The target was a DUF4158 domain-containing protein from Actinomycetes.

Target sequence: MARTPLDLDELVEHWTLLKDEQGLVSGKRGATRLGFAVVLKFYTQYGRCPRNRAELPGEAVEFVARQVQVPASELDLYDWTGRTVEYLRA

Starting nanobody, numbered sequentially along the chain: QVQLVESGGGSVQAGGSLRLSCAASGRSLSSYLLAWFRQAPGKERENVAVILSNTDSKYYAESVKGRFTISRDNAKNTVYLQMNSLKPEDTAVYYCAALNQSRIARRGRRDSYYWGQGTQVTVSS

This is the structural model for those sequences.
């Protein structure tokens, strides 16, 4: 069987920003806002940060992008070596 | 603390339309992620449509995309599912659901939904 995209249950369960998580992104913009949100949700699933964009499903990035109102293409500008990793470990 | 009541189910011929409503009491739906699920006999309950609380973005299962539309009316505390071009495969009990977005680490499981009692939709050929 061909690869199945993420279904709605998986998107809702793993990639929905909760109220306190929405607060964490409220002061961020652009690539930082989207990148932080996506890394946060990845972290809550896997207990580690993603190493690169390839580990992030496209459907999940789009789902999060709409929640934070940042185009998914902005993720290409995100600094993967940045402070998000250090914050999430704290 | 949220009570959900579905209505609008019934029997219709293939190609027909139905509009399901889900009225909420107890709390405002405006801050909840809202969803419709369905369960056909002998099958697992499946999510068919979702509407986000903060942007009203809408998402659909592939099997219903282009035919079903989820919407909400916050003034009436109601969520809707407009079902067009119905097929016999759409026959199921349809459930309204609201996602409790409180993060409770010791209880953070898939049972965070509040569920309605369901409404039967039957599509005959």
């Amino acid at each position: 069987m061909a690869r199945t995209p993420l279904d709605l249950d998986e998107l809702v369960e793993h990639w929905t920003l909760l109220k306190d998580e929405q607060g964490l992104v409220s002061g961020k913009r652009g690539a930082t806002r989207l990148g932080f949100a996506v890394v946060l949700k990845f972290y809550t699933q896997y207990g580690r940060c993603p190493r690169n964009r390839a580990e992030l499903p496209g459907e999940a990035v789009e789902f999060v992008a709409r929640q934070v109102q940042v185009p998914a293409s902005e993720l290409d500008l995100y600094d993967w070596t940045g402070r998000t990793v250090e914050y999430l470990r704290a | 603390q949220v009570q959900l009541v579905e209505s609008g189910g019934g029997s219709v011929q293939a190609g027909g339309s139905l509009r399901l409503s889900c009225a909420a009491s107890g709390r405002s739906l405006s801050s909840y992620l809202l969803a419709w699920f369905r369960q056909a006999p002998g099958k697992e309950r499946e999510n068919v449509a979702v509407i986000l609380s903060n942007t009203d973005s809408k998402y659909y299962a592939e099997s219903v995309k282009g035919r079903f539309t989820i919407s909400r009316d916050n003034a009436k505390n109601t969520v809707y599912l407009q079902m067009n071009s119905l097929k016999p495969e759409d026959t199921a009990v349809y459930y309204c659901a609201a996602l409790n977005q409180s993060r409770i680490a010791r209880r953070g499981r898939r049972d965070s939904y509040y569920w309605g009692q369901g409404t039967q939709v039957t599509v005959s050929s």

All structures and effects reported here were computed by structure prediction rather than measured.

## Mutant 1

Predicted binding after Y59W, Q101Y and Y113L was essentially unchanged, and the starting design remained the reference (the best design so far). In CDR2, W59 still packed against target F63 but exchanged R66 for E62. In CDR3, Y101 replaced a hydrogen bond to the target's L17 backbone with packing on T16 and a backbone bond to K19, while L113 lost a faint contact with V12. These exchanges may have balanced out.

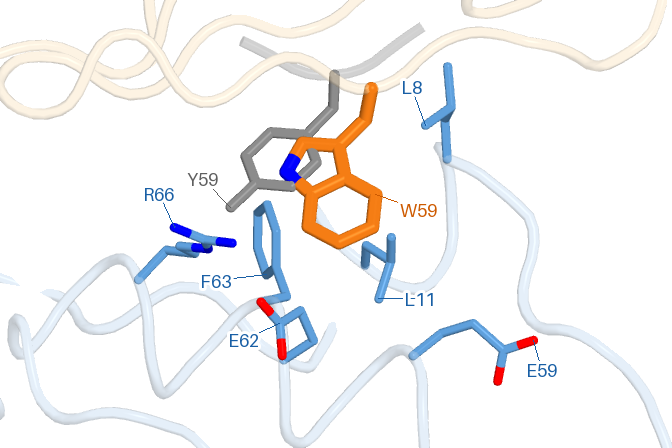
Y59W near target E62, F63 and R66, with the old side chain in gray, the new one in orange and target residues in blue. Each close-up shows one of several predicted models, with close polar atoms joined by dashes; the text counts only contacts that most of the models share.

## Mutant 2

The L33W/R109V mutant was predicted to enhance affinity and became the reference. In CDR1, L33 had reached only target T16, whereas the broad indole of W33 also covered F63 and Q67. In CDR3, V109 packed against T16, where arginine had made no lasting contact. Binder Q101 gained hydrogen bonds to target Q22 and Q67, and I104 a backbone bond to K19, although V50 left V12. Better nonpolar packing plausibly helped, but neither substitution was tested alone.

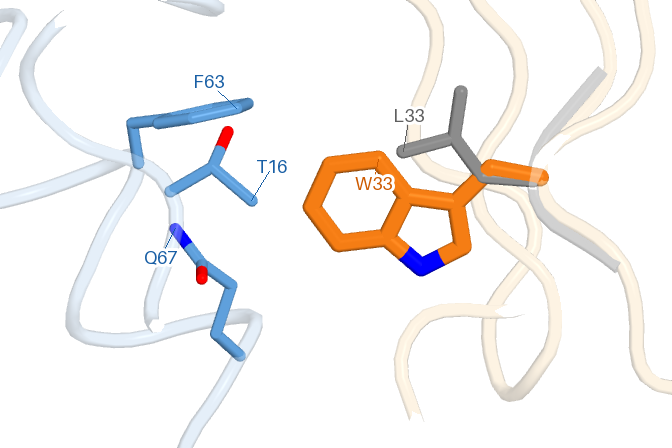
L33W near target T16, F63 and Q67, with the earlier binder superimposed on the new pose.

## Mutant 3

Modelled binding by the Y59N/R110K mutant trailed that of the reference. N59 in CDR2 still met target F63, and K110 in CDR3 grazed E13 as arginine had. The contacts did not explain the decline, although a small amide offers a phenyl ring less nonpolar surface than tyrosine does.

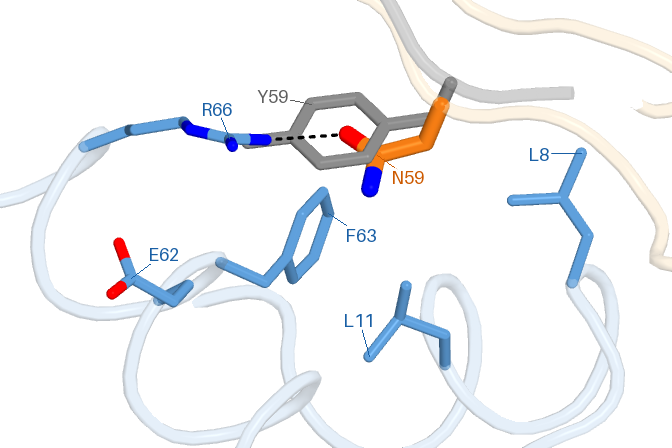
Y59N near target E62, F63 and R66.

## Mutant 4

After W33K, Y59F and S102D, the binder was expected to bind more loosely. K33 kept target T16 but gave up F63 and Q67, and the bonds from binder Q101 and I104 to Q22, Q67 and K19 disappeared. F59 added packing on target R66, D102 in CDR3 formed a salt bridge with K19, and framework N47 reached D9. These gains apparently could not offset the losses.

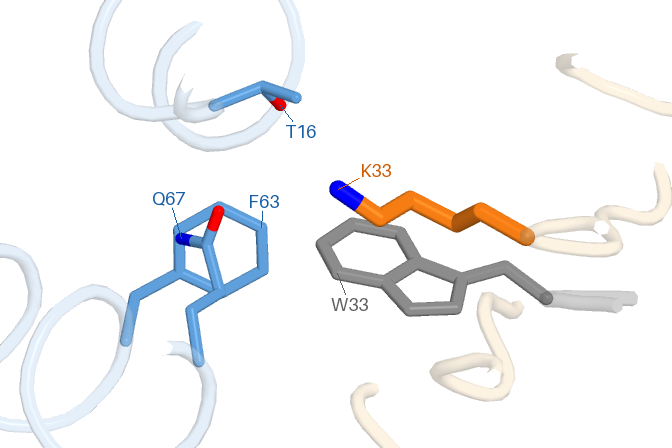
W33K near target T16, F63 and Q67.

## Mutant 5

The binder bearing S102Y, I104F and V109I, all in CDR3, underperformed the reference in the prediction. I109 extended its packing from target T16 to V12 and E13. However, F104 only brushed L18 and lacked isoleucine's backbone bond to K19, Y102 lost serine's light contacts, and Q101 released target Q67. Aromatic bulk may have fitted this stretch of the loop poorly.

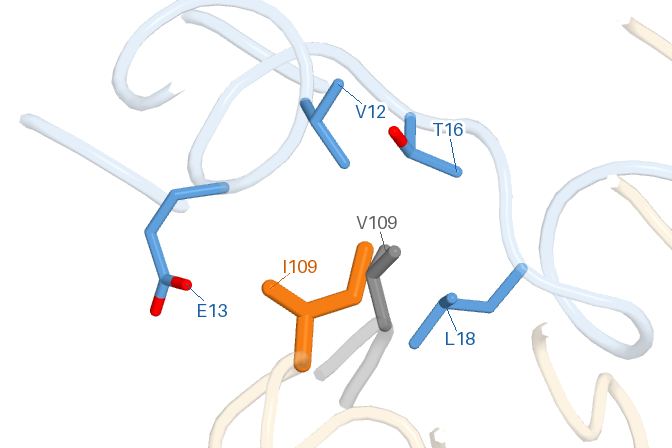
V109I near target V12, E13 and T16.

## Mutant 6

Introducing G108R into CDR3 was predicted to give the target a tighter partner, and this mutant became the reference. Glycine had made no stable contact, and arginine only grazed target E13. Its neighbours V109 and R110, however, gained backbone hydrogen bonds to E13, and Q101 bonded to the target's L17 backbone. The benefit may have been indirect, through a less flexible loop or positive charge near an acidic surface.

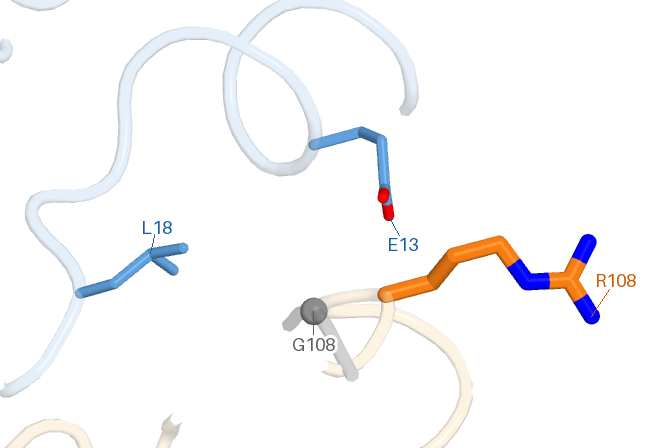
G108R near target E13 and L18.

## Mutant 7

Predicted binding after L52K was sharply reduced. L52 in CDR2 had packed against target F63, and the mutant could not be placed reliably on the target. Because this substitution was made alone, it suggested that a charged side chain was a poor replacement for leucine beside that ring.

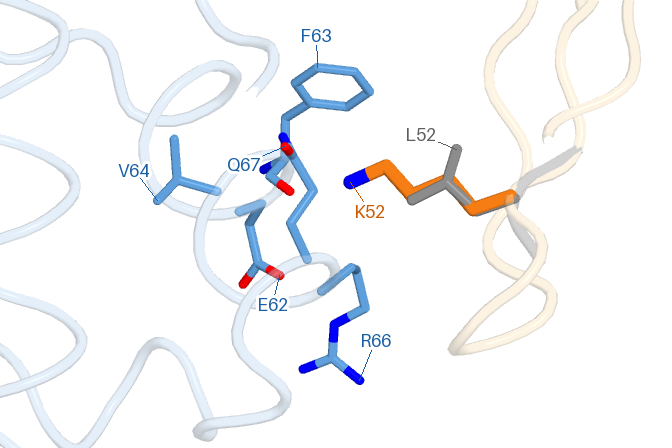
L52K near target F63, R66 and Q67, with the mutant superimposed on the earlier pose.

## Mutant 8

The L52F/Y59P/R108F mutant was predicted to lower affinity greatly. It altered both CDR2 residues that packed against target F63 and removed the arginine near E13. No dependable binding mode emerged, so crowding by phenylalanine, backbone strain from proline and loss of charge could not be distinguished as causes.

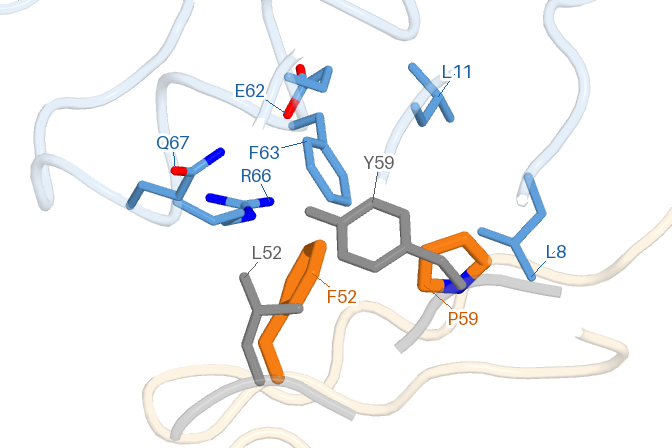
Y59P and L52F near target L8, F63 and Q67.

## Mutant 9

Computed binding by the I104P/A105S mutant fell short of the reference. In CDR3, P104 lost both the packing on target L18 and the backbone bond to K19, consistent with proline's rigid ring and lack of an amide hydrogen. S105 packed more closely on L18 than alanine had, but binder R110 lost its salt bridge with E13.

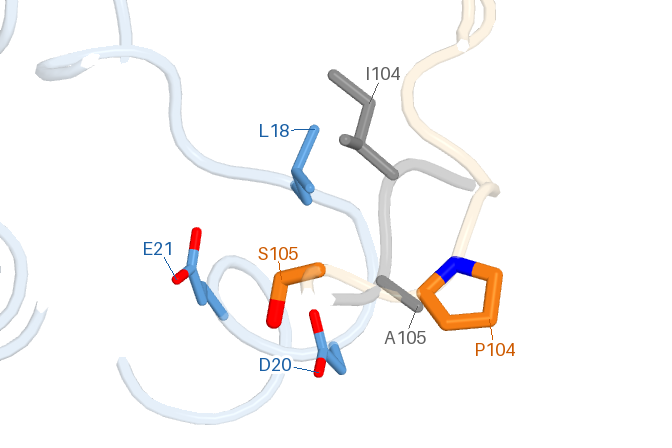
I104P and A105S near target L18, D20 and E21, with the earlier binder superimposed on the new pose.

## Mutant 10

With Y59M, A105S and Y113K, the binder was expected to bind far more loosely. In the reference, Y59 had rested against target F63, while A105 and Y113 in CDR3 had only skimmed L18 and V12. The mutant's pose was too uncertain to interpret, although flexible methionine may have replaced the aromatic ring poorly.

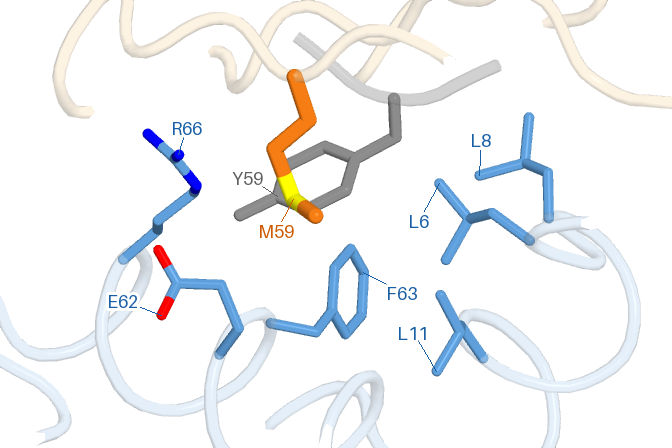
Y59M near target L8, F63 and R66.

## Mutant 11

The binder bearing W33Y, L52I and Y59P was predicted to perform far below the reference. Y33 kept target T16 and hydrogen-bonded to Q67 but no longer covered F63. I52 spread from F63 to R66 and Q67, and P59 added L8. Despite these new contacts, binder Q101 and I104 lost their bonds to Q22, Q67 and K19, suggesting that the repacked surface seated CDR3 less well.

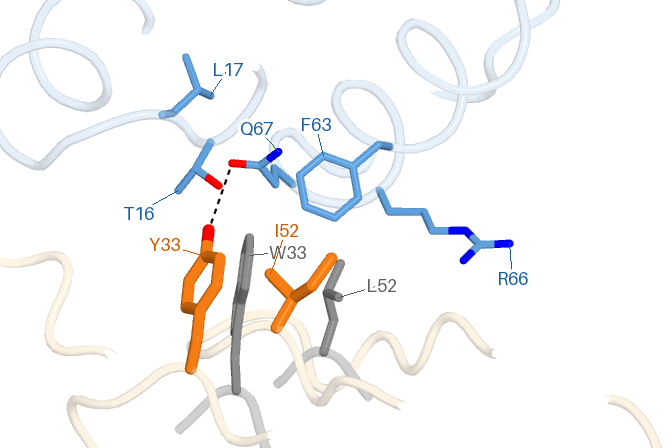
W33Y and L52I near target T16, F63 and Q67.

## Mutant 12

A105S alone was predicted to leave the target with an equally tight partner, and the reference was retained. Serine, like alanine, made only glancing contact with target L18. This peripheral CDR3 position seemed indifferent to a hydroxyl, so the declines in mutants 9 and 10 probably arose from their other substitutions.

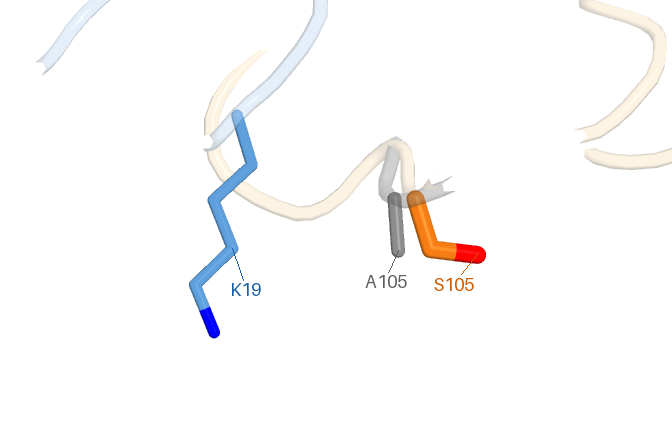
A105S near target K19.

## Mutant 13

Modelled binding after L52A, T55L and Y59D, all in CDR2, was greatly reduced. The short A52 no longer reached target F63. L55 packed against Q67 and Q69, D59 formed a salt bridge with R66, and V50 regained V12. Meanwhile, binder Q101 released Q22 and Q67, and I104 left L18. The added contacts seemingly could not replace leucine's packing and the CDR3 interactions.

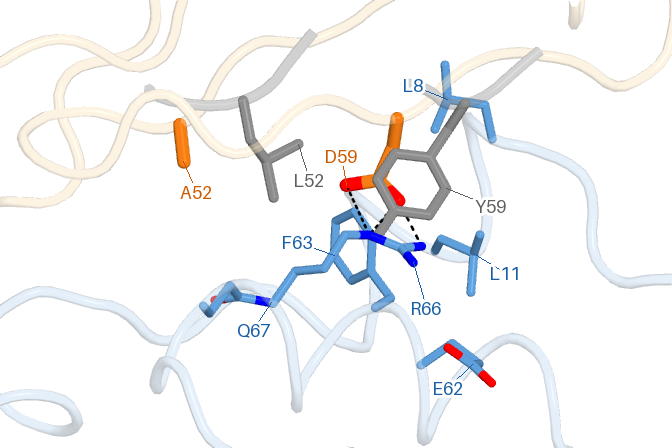
Y59D and L52A near target F63, R66 and Q67.

## Mutant 14

The R108N/V109G mutant was classed as strongly affinity-lowering in the prediction, and its position on the target was unresolved. In the reference, R108 had lain near target E13, while V109 had packed against E13 and T16 and bonded to E13 through its backbone. Removing the charge and the valine side chain may have loosened this CDR3 segment.

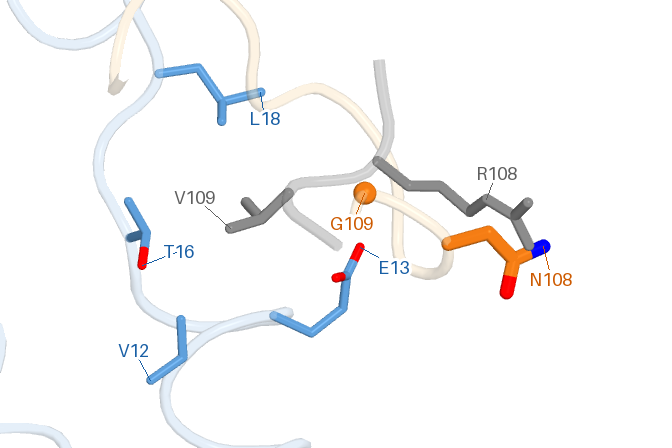
V109G and R108N near target E13 and T16, with the mutant superimposed on the earlier pose.

## Mutant 15

Predicted binding by the W33G/R103Y/Y113H mutant lagged far behind the reference. G33 lost all of tryptophan's contacts, H113 left target V12, and the binder shifted. In CDR3, Y103 packed against target L18, D20 and E21, where arginine had only grazed K19. CDR2 made new contacts, but binder S57 left R66 and Q101 released Q22 and Q67. The gap left by the indole may have driven the rearrangement.

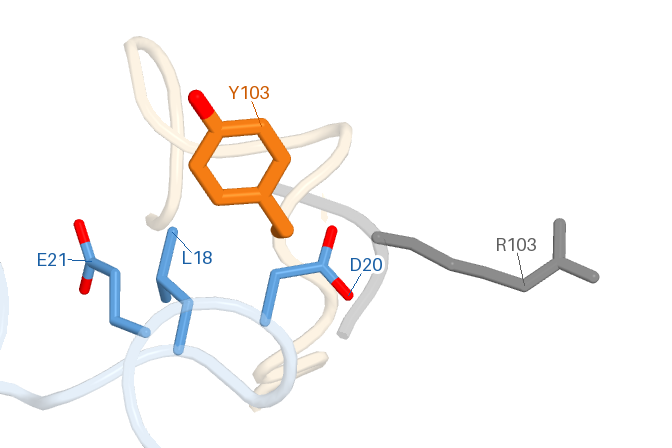
R103Y near target L18, D20 and E21, with the earlier binder superimposed on the new pose.

## Mutant 16

After W33H and A105L, the binder was expected to bind much more loosely. H33 only brushed target Q67, abandoning T16 and F63, and L105 lost alanine's slight contact with L18. The bonds from binder Q101 to Q67 and from I104 to K19 also broke. The smaller, more polar imidazole probably could not span the surface that tryptophan had covered.

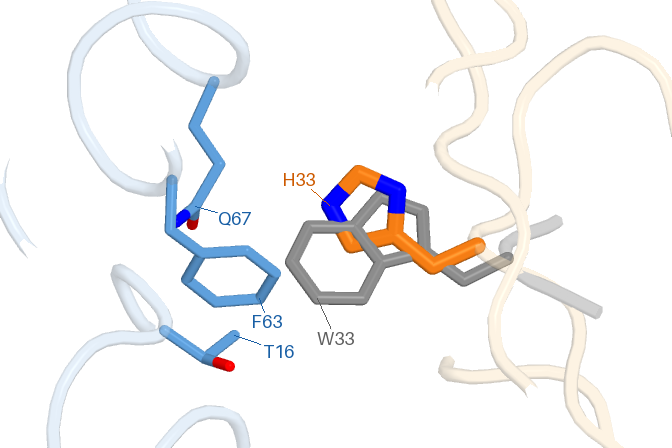
W33H near target T16, F63 and Q67.

## Mutant 17

The binder bearing L52D and R110Y was computed to underperform the reference. D52 left target F63 and only skimmed Q67. Y110 kept the backbone bond to E13 but, being uncharged, lost the salt bridge. Binder T55, Y59 and Q101 gained contacts with Q69, R66 and K19, respectively, yet Q101 released Q22 and Q67, and I104 left L18. The result was again consistent with charge being unsuitable at position 52.

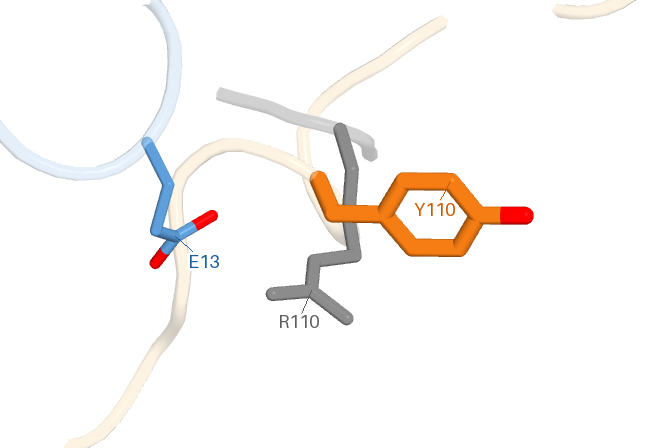
R110Y near target E13.

## Mutant 18

Together, V50L, R103V and R110K were predicted to make the binder a tighter partner, and this mutant became the reference. In CDR2, the longer L50 packed against target F63, where valine had met L8. V103 grazed K19 as arginine had, and binder R106 gained packing on L18. K110 lost the salt bridge and backbone bond to E13, and V109 left T16. Fuller enclosure of F63 may have outweighed these losses, though no substitution was isolated.

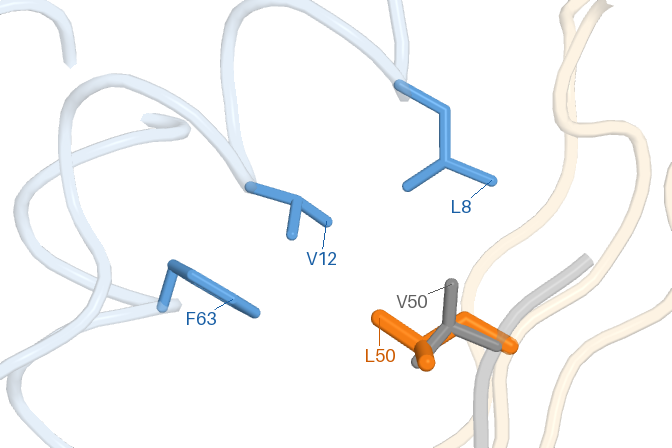
V50L near target L8, V12 and F63.

## Mutant 19

Predicted binding after S102D, A105S and K110R, all in CDR3, was reduced. D102 only brushed target K19 and Q22, as serine had, S105 left L18, and R110 did not recover its salt bridge with E13. Binder N54 gained a bond to the target's R66 backbone, but Q101 lost its bonds to L17 and Q67, and R106 left L18. Aspartate near the target's acidic D20 and E21 may have unsettled the loop.

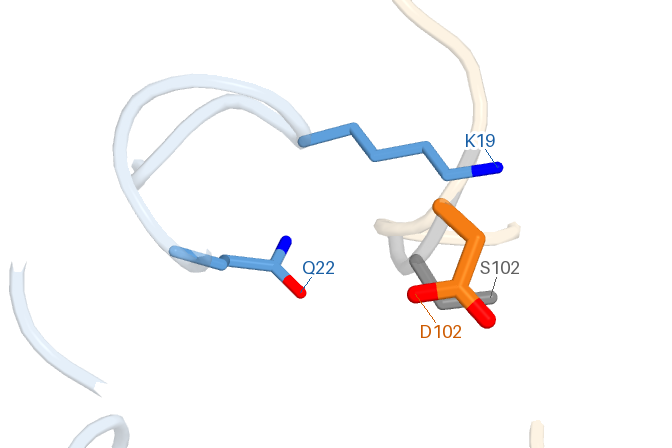
S102D near target K19 and Q22.

## Final design

Mutant 18 was the best design overall, carrying L33W, V50L, R103V, G108R, R109V and R110K. It was predicted to bind far better than the starting nanobody, with moderate confidence in the modelled interface.

Final sequence: QVQLVESGGGSVQAGGSLRLSCAASGRSLSSYWLAWFRQAPGKERENVALILSNTDSKYYAESVKGRFTISRDNAKNTVYLQMNSLKPEDTAVYYCAALNQSVIARRRVKDSYYWGQGTQVTVSS

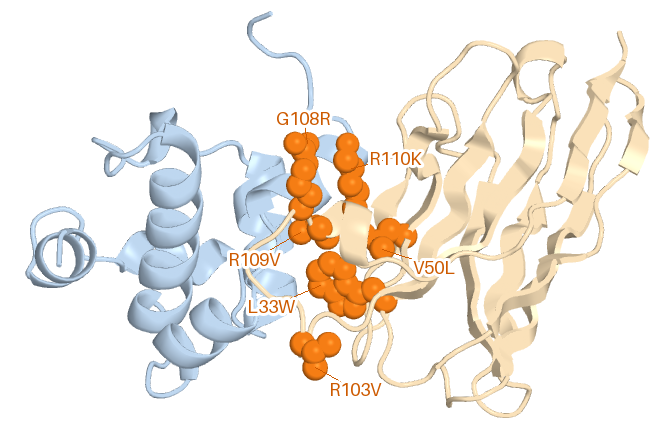
The final complex, with the target in pale blue, the binder in pale orange and side chains that differ from the start as orange spheres.

The predictions favored large nonpolar and aromatic side chains around target F63. Tryptophan at binder position 33 spanned T16, F63 and Q67, supported by L50 and Y59 on F63, with S57 against R66 and framework N47 at L8 and D9. Leucine was also preferred at position 52, although it was not among the main contacts in the final model.

In CDR3, the predictions favored a hydrogen-bonding glutamine at 101, reaching target L17, Q22 and Q67, and isoleucine at 104, packing on L18 with its backbone bonded to K19. Binder R106 paired with target D20 and E21 and packed on L18. Near target E13, arginine was preferred to glycine at 108, and valine at 109 supplied packing and a backbone bond. A salt bridge from position 110 appeared dispensable, and position 105 tolerated serine.

The predictions disfavored designs with a smaller residue at 33, charge at 52, proline at 59 or 104, aspartate at 102 or glycine at 109, although most of these were tested only in combination. New contacts elsewhere generally did not compensate when coverage of target F63 and the CDR3 hydrogen bonds were lost.